The surface this nanobody covers is built from two helical stretches and their adjoining loops, with charged and hydrophobic side chains lying side by side. It belongs to a Sulfolobus virus coat protein C-terminal domain-containing protein from an unclassified Thermoproteus, and the sequence may be just one domain. All structures and binding outcomes here are computed, and none has been checked by experiment.

Target sequence: MPKRKAPDNLVGETISRILDRCGVAGPMRATYHGFGRKIWSIAQKHGDQSSINDAIAQYQTHYGANPEILKIITESLLKLNYT

Starting nanobody: QVQLQESGGGLVQAGSSLRLACAATGSSFFIIQMGWYRQAPGKQRGMVAIITLTGRTKYADSVKGRFTISRDNAKNTVYLQMNSLKPEDTATYYCHADVLTITPGGTLDYDYWGQGTQVTVSS

Numbering runs sequentially along each chain, not by an antibody scheme. At the start, the binder's Phe30 lies against target Lys71, Ile72 and Glu75, its Ile32 touches Arg21 and Cys22, and its Leu53 meets Glu68. In CDR3, Asp98 and Asp109 form salt bridges with target Arg21, while Ile102 covers Glu75, Ser76 and Lys79. Each candidate mutates the baseline, the best binder so far, which stays in place unless outperformed.

Problem: What do Phe30→Tyr, Ile32→Val and Thr107→Val do together?

Solution: Predicted binding is essentially unchanged. In CDR1, Tyr30 gains a hydrogen bond to target Glu75 but loses Lys71, and the smaller Val32 only grazes Arg21 and Cys22. In CDR3, Val107 meets target Ile18 and makes a backbone hydrogen bond to Arg17. Gains and losses may cancel.

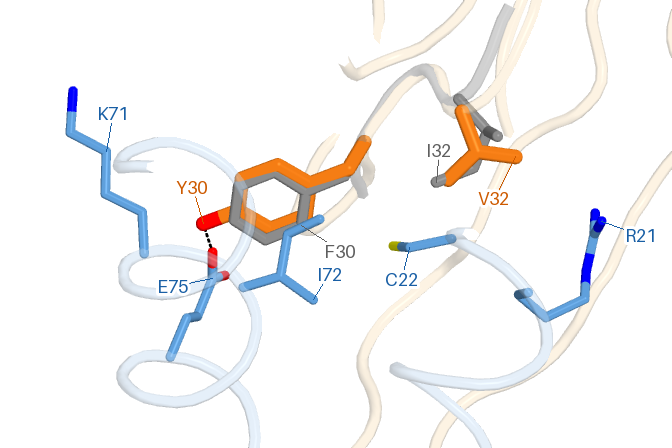
Phe30→Tyr and Ile32→Val near target Arg21, Cys22, Ile72 and Glu75, with old side chains gray, new ones orange and target residues blue. In every panel, a dashed line is a polar contact in that particular model; the discussion ignores those that don't recur across predictions.

Problem: How does Ile32→Leu fare with Asp109→Ser?

Solution: The candidate performs about the same in silico. Leu32 keeps target Arg21 but gives up Cys22, and Ser109 trades a salt bridge with Arg21 for a hydrogen bond. A neutral polar partner seems tolerable here, perhaps because Asp98 still supplies a negative charge.

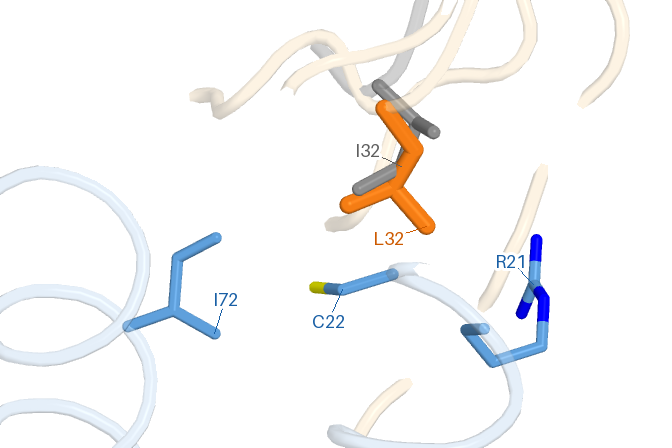
Ile32→Leu beside target Arg21, Cys22 and Ile72.

Problem: What follows from Phe30→Gly, Gly105→Glu and Asp109→Glu?

Solution: Predicted binding is reduced, and the complex cannot be modelled reliably. Glycine removes the ring that covered target Lys71, Ile72 and Glu75. That is a plausible cause, though the two CDR3 mutations may contribute.

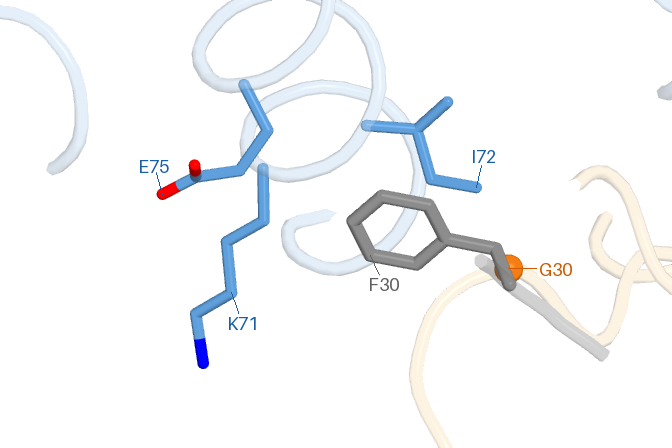
Phe30→Gly with target Lys71, Ile72 and Glu75.

Problem: What about Phe30→Tyr, Thr54→Ser and Thr107→Ile?

Solution: This candidate outperforms in silico and becomes the baseline. Tyr30 again hydrogen-bonds to target Glu75, and Ile107 rests against Arg17 and Ile18. In CDR2, Thr54 only brushed target Asn66, whereas Ser54 hydrogen-bonds to the backbone of Cys22 and Gly23 and touches Val24. Its neighbors Thr52 and Leu53 also gain contacts, suggesting that the smaller residue lets the loop settle closer.

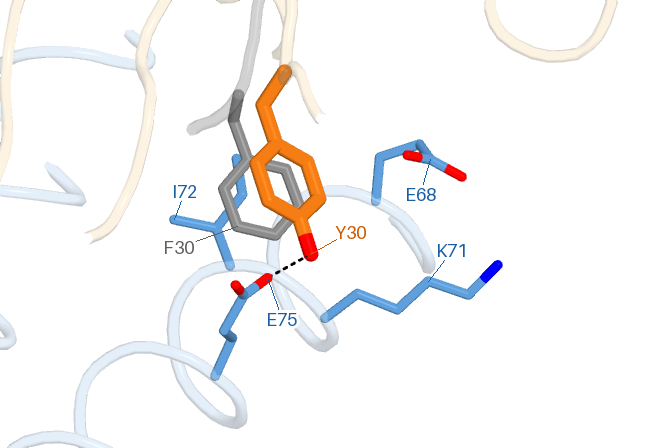
Phe30→Tyr among target Glu68, Lys71, Ile72 and Glu75.

Problem: What happens with Ile32→Leu, Leu53→Phe and Ser54→Val?

Solution: The predicted effect is strongly negative, and no dependable binding pose emerges. Leu53 sat among target Cys22, Glu68 and Ile69, where a ring may be awkward, and valine lacks the hydroxyl of Ser54. Leu32 was tolerated earlier, so suspicion falls on CDR2.

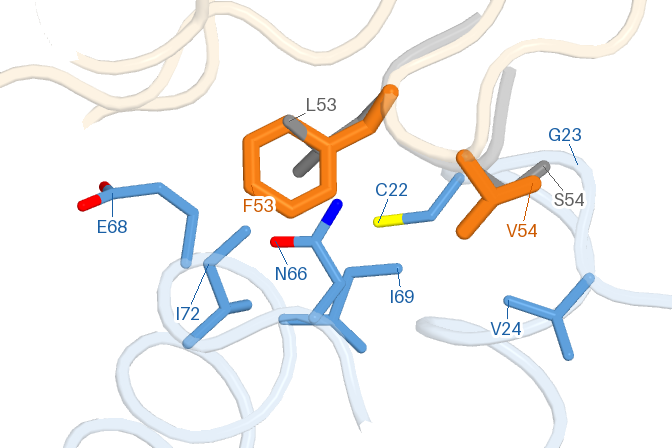
Leu53→Phe and Ser54→Val overlaid on the baseline pose, near target Cys22, Gly23, Glu68 and Ile69.

Problem: How do Ser54→Arg and Asp109→Asn compare with the baseline?

Solution: A much weaker binder is expected, with no trustworthy pose. Arginine is probably too large for the spot where serine meets the target backbone, and asparagine cannot keep Asp109's salt bridge to target Arg21.

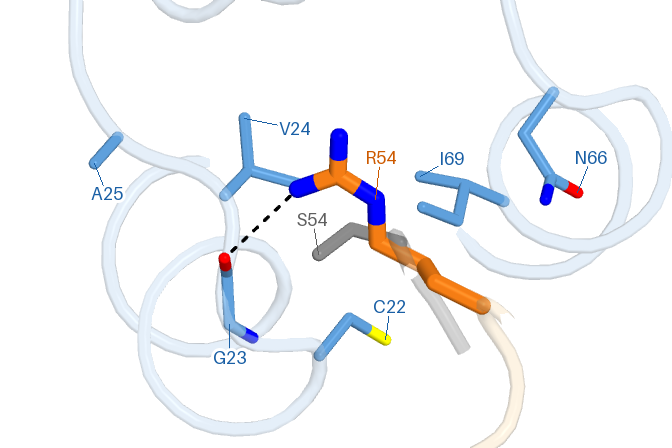
Ser54→Arg at target Cys22, Gly23 and Val24.

Problem: What is the effect of Leu53→Gly with Thr103→Ile?

Solution: Predicted binding is greatly reduced, and the binder's placement becomes uncertain. Thr103 in CDR3 hardly reached target Lys79, so the likelier cause is losing the leucine that filled the space between Cys22, Glu68 and Ile69.

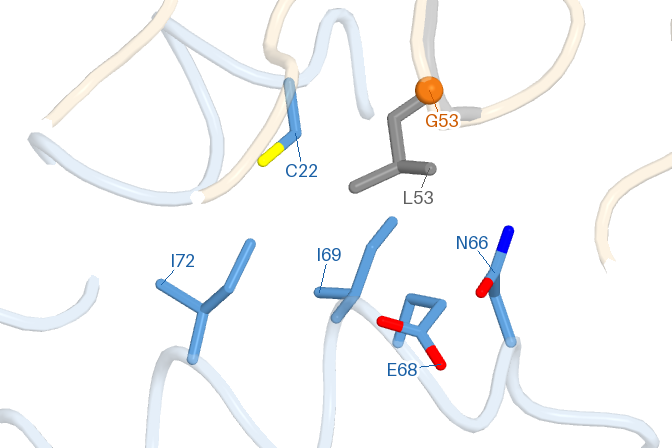
Leu53→Gly overlaid on the baseline pose, with target Cys22, Glu68 and Ile69.

Problem: Where do Ile32→Glu and Ile107→Tyr lead?

Solution: The candidate underperforms badly in silico and yields no reliable complex. Glutamate might seem a match for target Arg21, but it puts a charge where isoleucine lay against Arg21 and Cys22, possibly at a cost in desolvation. Tyrosine may also crowd Arg17 and Ile18.

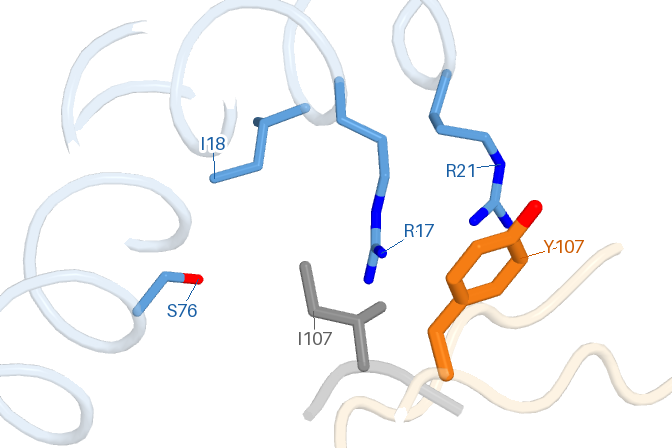
Ile107→Tyr overlaid on the baseline pose, near target Arg17 and Ile18.

Problem: What comes of Tyr30→Trp, Arg56→Ser and Ile107→Val?

Solution: The predicted effect is negative, and the pose is unresolved. Tryptophan lacks the hydroxyl that suited target Glu75, while the shorter residues could loosen Arg56's contact with target Gly23 and Ile107's with Arg17 and Ile18. Their shares cannot be separated.

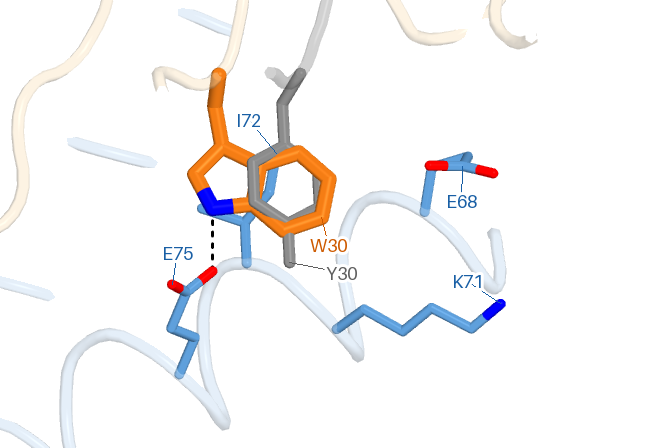
Tyr30→Trp next to target Ile72 and Glu75.

Problem: How does Ile32→Val combine with Asp109→Glu?

Solution: Predicted binding is greatly improved, and both mutations are carried forward. Val32 keeps contact with target Arg21 and Cys22. Asp109 paired only with Arg21, but Glu109, one carbon longer, forms salt bridges with both Arg17 and Arg21. That reach is an appealing explanation, although both mutations appeared earlier in candidates that brought no gain, so context seems to matter.

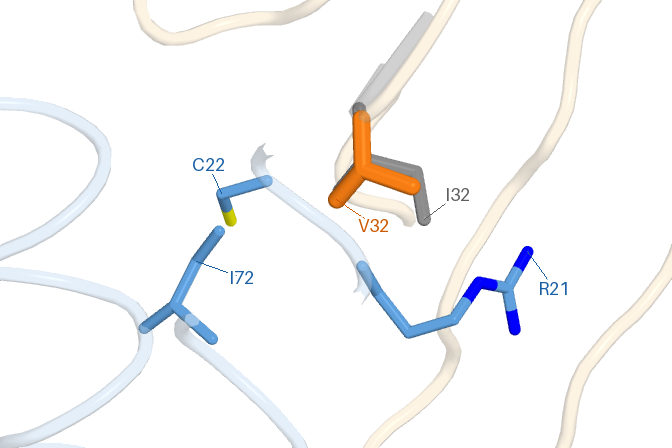
Ile32→Val beside target Arg21, Cys22 and Ile72.

Problem: What if Tyr30→Phe and Ser54→Thr restore two starting residues?

Solution: The result is expected to be a far weaker binder, with no settled pose. Phenylalanine cannot hydrogen-bond to target Glu75, and threonine's extra methyl may disturb the close approach to Cys22 and Gly23.

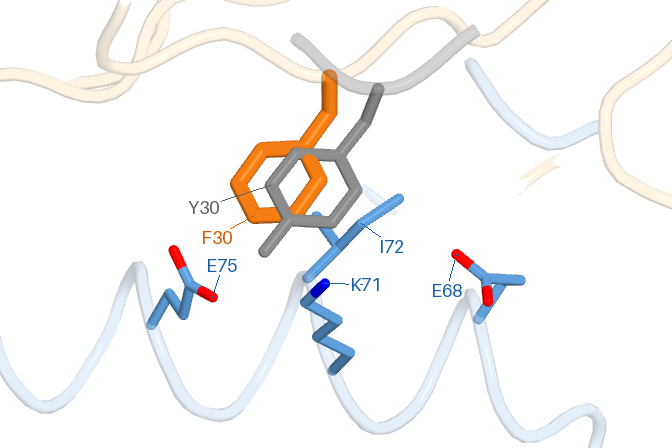
Tyr30→Phe among target Glu68, Lys71, Ile72 and Glu75.

Problem: What do Thr52→Tyr and Asp98→Glu bring?

Solution: The predicted effect is positive, making this the new baseline. Tyr52 gives up threonine's hydrogen bond to the target Cys22 backbone and lies against both Cys22 and Gly23, while binder Arg56 loses its contact with Gly23. Glu98 preserves the salt bridge to Arg21. A flat ring may suit the exposed backbone at glycine, though either mutation could be responsible.

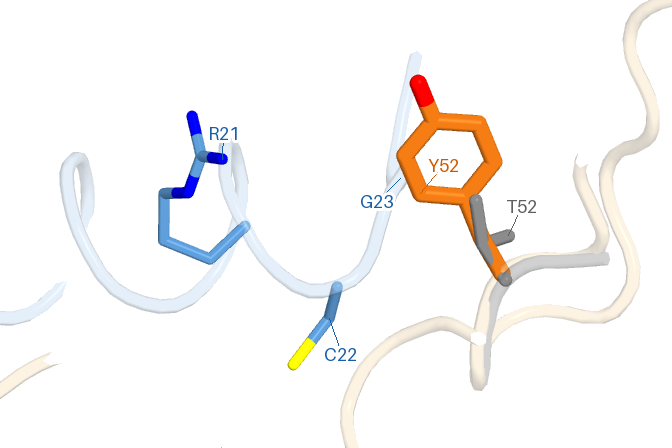
Thr52→Tyr with target Arg21, Cys22 and Gly23.

Problem: How do Val32→Trp, Arg56→Asn and Thr103→Ser perform?

Solution: They underperform by a wide margin in silico. Trp32 still touches target Arg21 and Cys22, Asn56 gains a hydrogen bond to the Gly23 backbone, and Ser103 stays peripheral. Elsewhere, binder Leu100 shifts from target Arg21 to Ile72, Tyr30 loses Glu68, and Ile107 loses its backbone hydrogen bond to Arg17. The bulky indole may be displacing its neighbors.

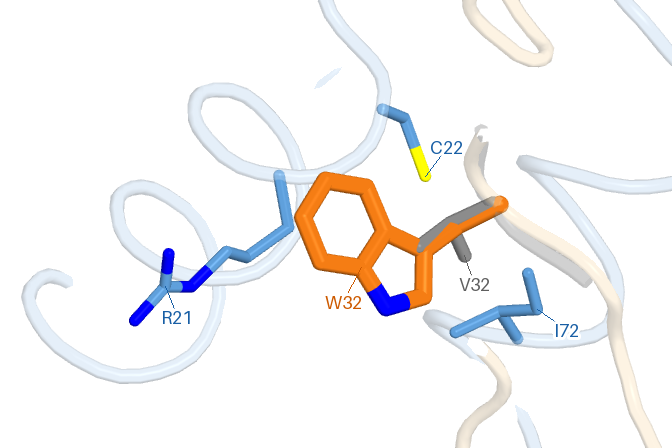
Val32→Trp near target Arg21, Cys22 and Ile72.

Problem: What happens when Leu53→Gly accompanies Leu100→Gly?

Solution: Predicted binding is sharply reduced, and no credible pose remains. One leucine met target Cys22, Glu68 and Ile69, and the other, in CDR3, rested on Arg21. Glycine removes that packing and probably makes both loops floppier.

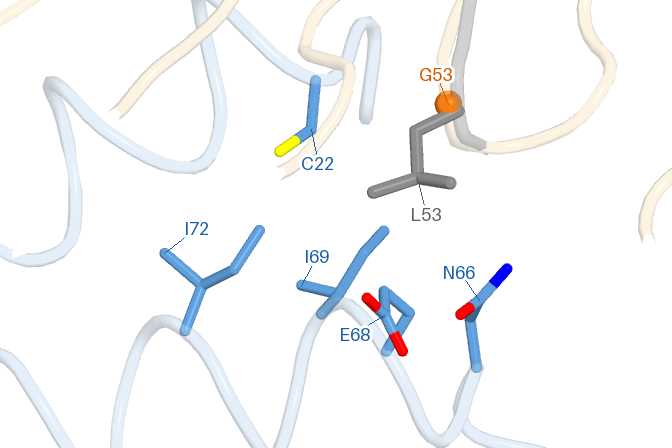
Leu53→Gly overlaid on the baseline pose, near target Cys22, Glu68 and Ile69.

Problem: What about the conservative pair Ser54→Thr and Ile107→Val?

Solution: The predicted effect is strongly negative. Thr54 keeps a backbone-to-backbone hydrogen bond with target Cys22 and a bond to Gly23, but loses serine's side-chain bond to Cys22. Val107 keeps Ile18 and its backbone bond to Arg17, but no longer packs against that arginine. These modest changes do not fully explain so large a drop.

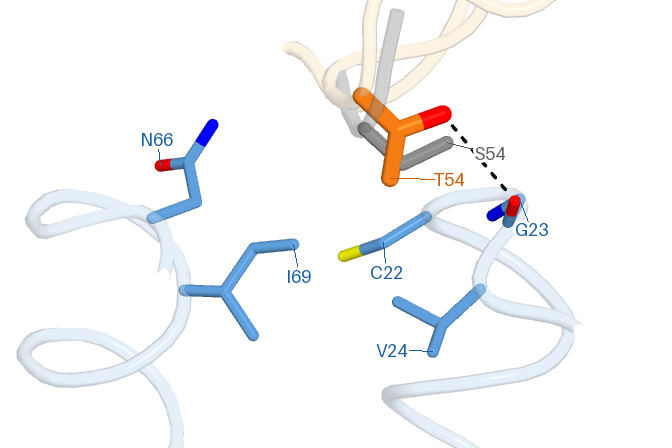
Ser54→Thr at target Cys22, Gly23 and Val24.

Problem: How does Ser54→Thr fare alongside Tyr52→Gly?

Solution: It is expected to be a much weaker binder. Gly52 makes no lasting contact where tyrosine covered target Cys22 and Gly23, and Thr54 has none of serine's hydrogen bonds. Binder Val32 and Glu98 also lose target Arg21, suggesting that CDR2 helps position the rest of the interface.

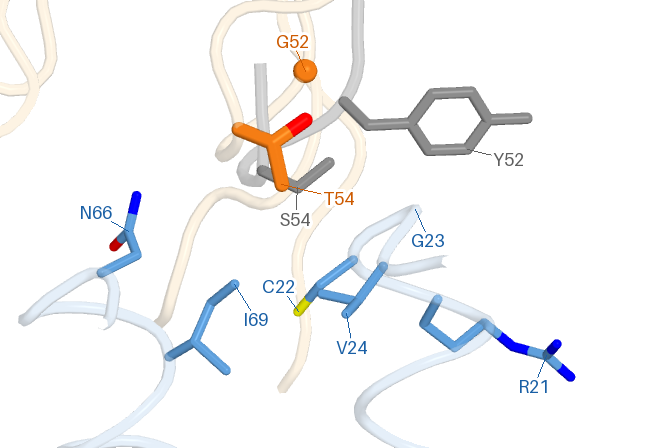
Ser54→Thr and Tyr52→Gly near target Arg21, Cys22, Gly23 and Val24.

Problem: What do Tyr30→Arg and Leu53→Phe do?

Solution: This candidate severely underperforms in silico. Arg30 forms a salt bridge with target Glu75 and keeps Ile72, but loses the ring's contacts with Glu68 and Lys71. Phe53 adds Ile72 yet loses the backbone hydrogen bond to Asn66. The new contacts apparently do not make up for the old fit.

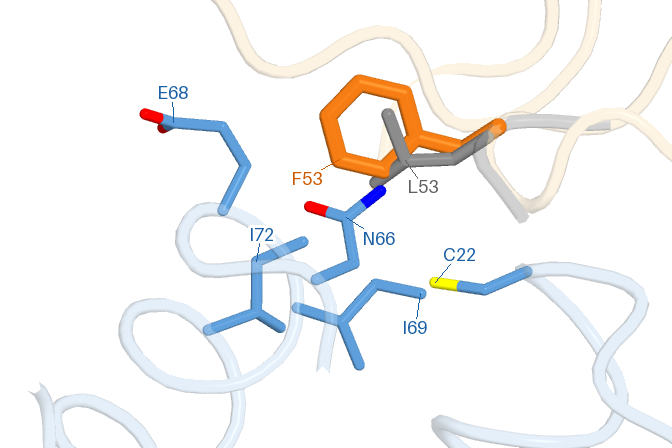
Leu53→Phe among target Cys22, Asn66, Glu68, Ile69 and Ile72.

Problem: What is the result of Val32→Ile with Ser54→Thr?

Solution: Predicted binding is much reduced. Ile32 touches the same target residues as valine, but Thr54 retains only Val24, with no hydrogen bonds to Cys22 or Gly23. Binder Leu100 also leaves target Arg21. Every return to Thr54 has come with a large predicted loss, which implicates it, although it is never tested alone.

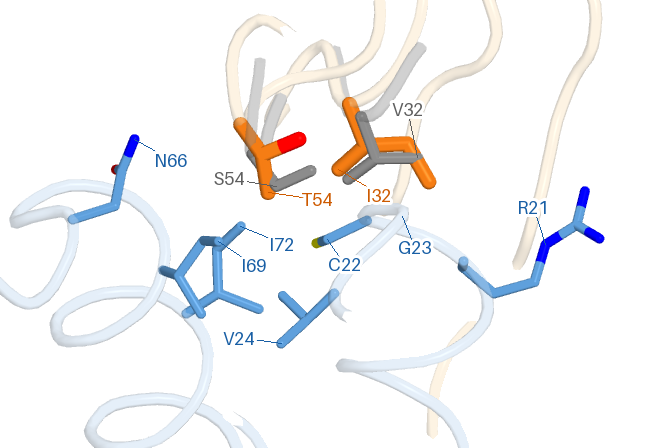
Ser54→Thr and Val32→Ile with target Arg21, Cys22, Gly23 and Val24.

Problem: How do Ile31→Val and Gln33→Lys affect the design?

Solution: The candidate is expected to be a stronger binder, and both CDR1 mutations are kept. Position 31 makes no consistent target contact before or after. Gln33 only skimmed target Arg21, and Lys33 puts a positive charge near it, which would normally be unfavorable. The contacts do not explain this gain.

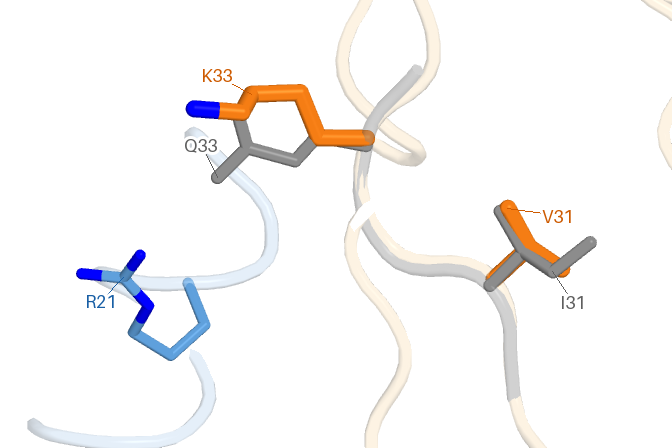
Gln33→Lys and Ile31→Val with target Arg21.

That candidate is the best overall, with a confidently modelled interface and predicted binding far better than the start. It carries Phe30→Tyr, Ile31→Val, Ile32→Val, Gln33→Lys, Thr52→Tyr, Thr54→Ser, Asp98→Glu, Thr107→Ile and Asp109→Glu.

Final nanobody: QVQLQESGGGLVQAGSSLRLACAATGSSFYVVKMGWYRQAPGKQRGMVAIIYLSGRTKYADSVKGRFTISRDNAKNTVYLQMNSLKPEDTATYYCHAEVLTITPGGILEYDYWGQGTQVTVSS

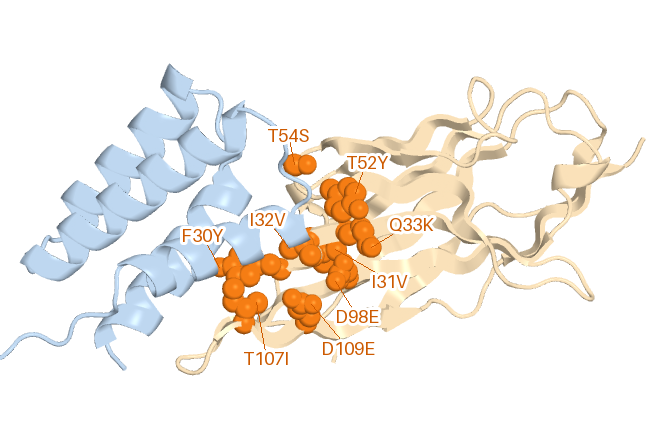
The final complex, with the target pale blue, the binder pale orange and side chains that differ from the start as orange spheres.

For this target, the predictions favor acidic partners for the helical arginines: binder Glu109 spans Arg17 and Arg21, and Glu98 also pairs with Arg21. Aliphatic side chains surround those salt bridges, with Val32 and Leu100 against target Arg21 and Ile107 against Ile18. At the target's Cys22–Val24 turn, they favor a small serine at binder position 54 to hydrogen-bond with the backbone, flanked by Leu53 reaching Glu68 and Ile69 and by Tyr52 over Gly23. Along the other helix, Tyr30 covers target Ile72 and hydrogen-bonds to Glu75, while the unchanged Ile102 meets Ile72, Glu75 and Ser76.

The predictions disfavor candidates with glycine in place of the packing residues, anything larger than serine at 54, phenylalanine at 53, tryptophan or glutamate at 32, tyrosine at 107, or a replacement for Tyr30. Because the mutations always came in groups, each preference remains an inference.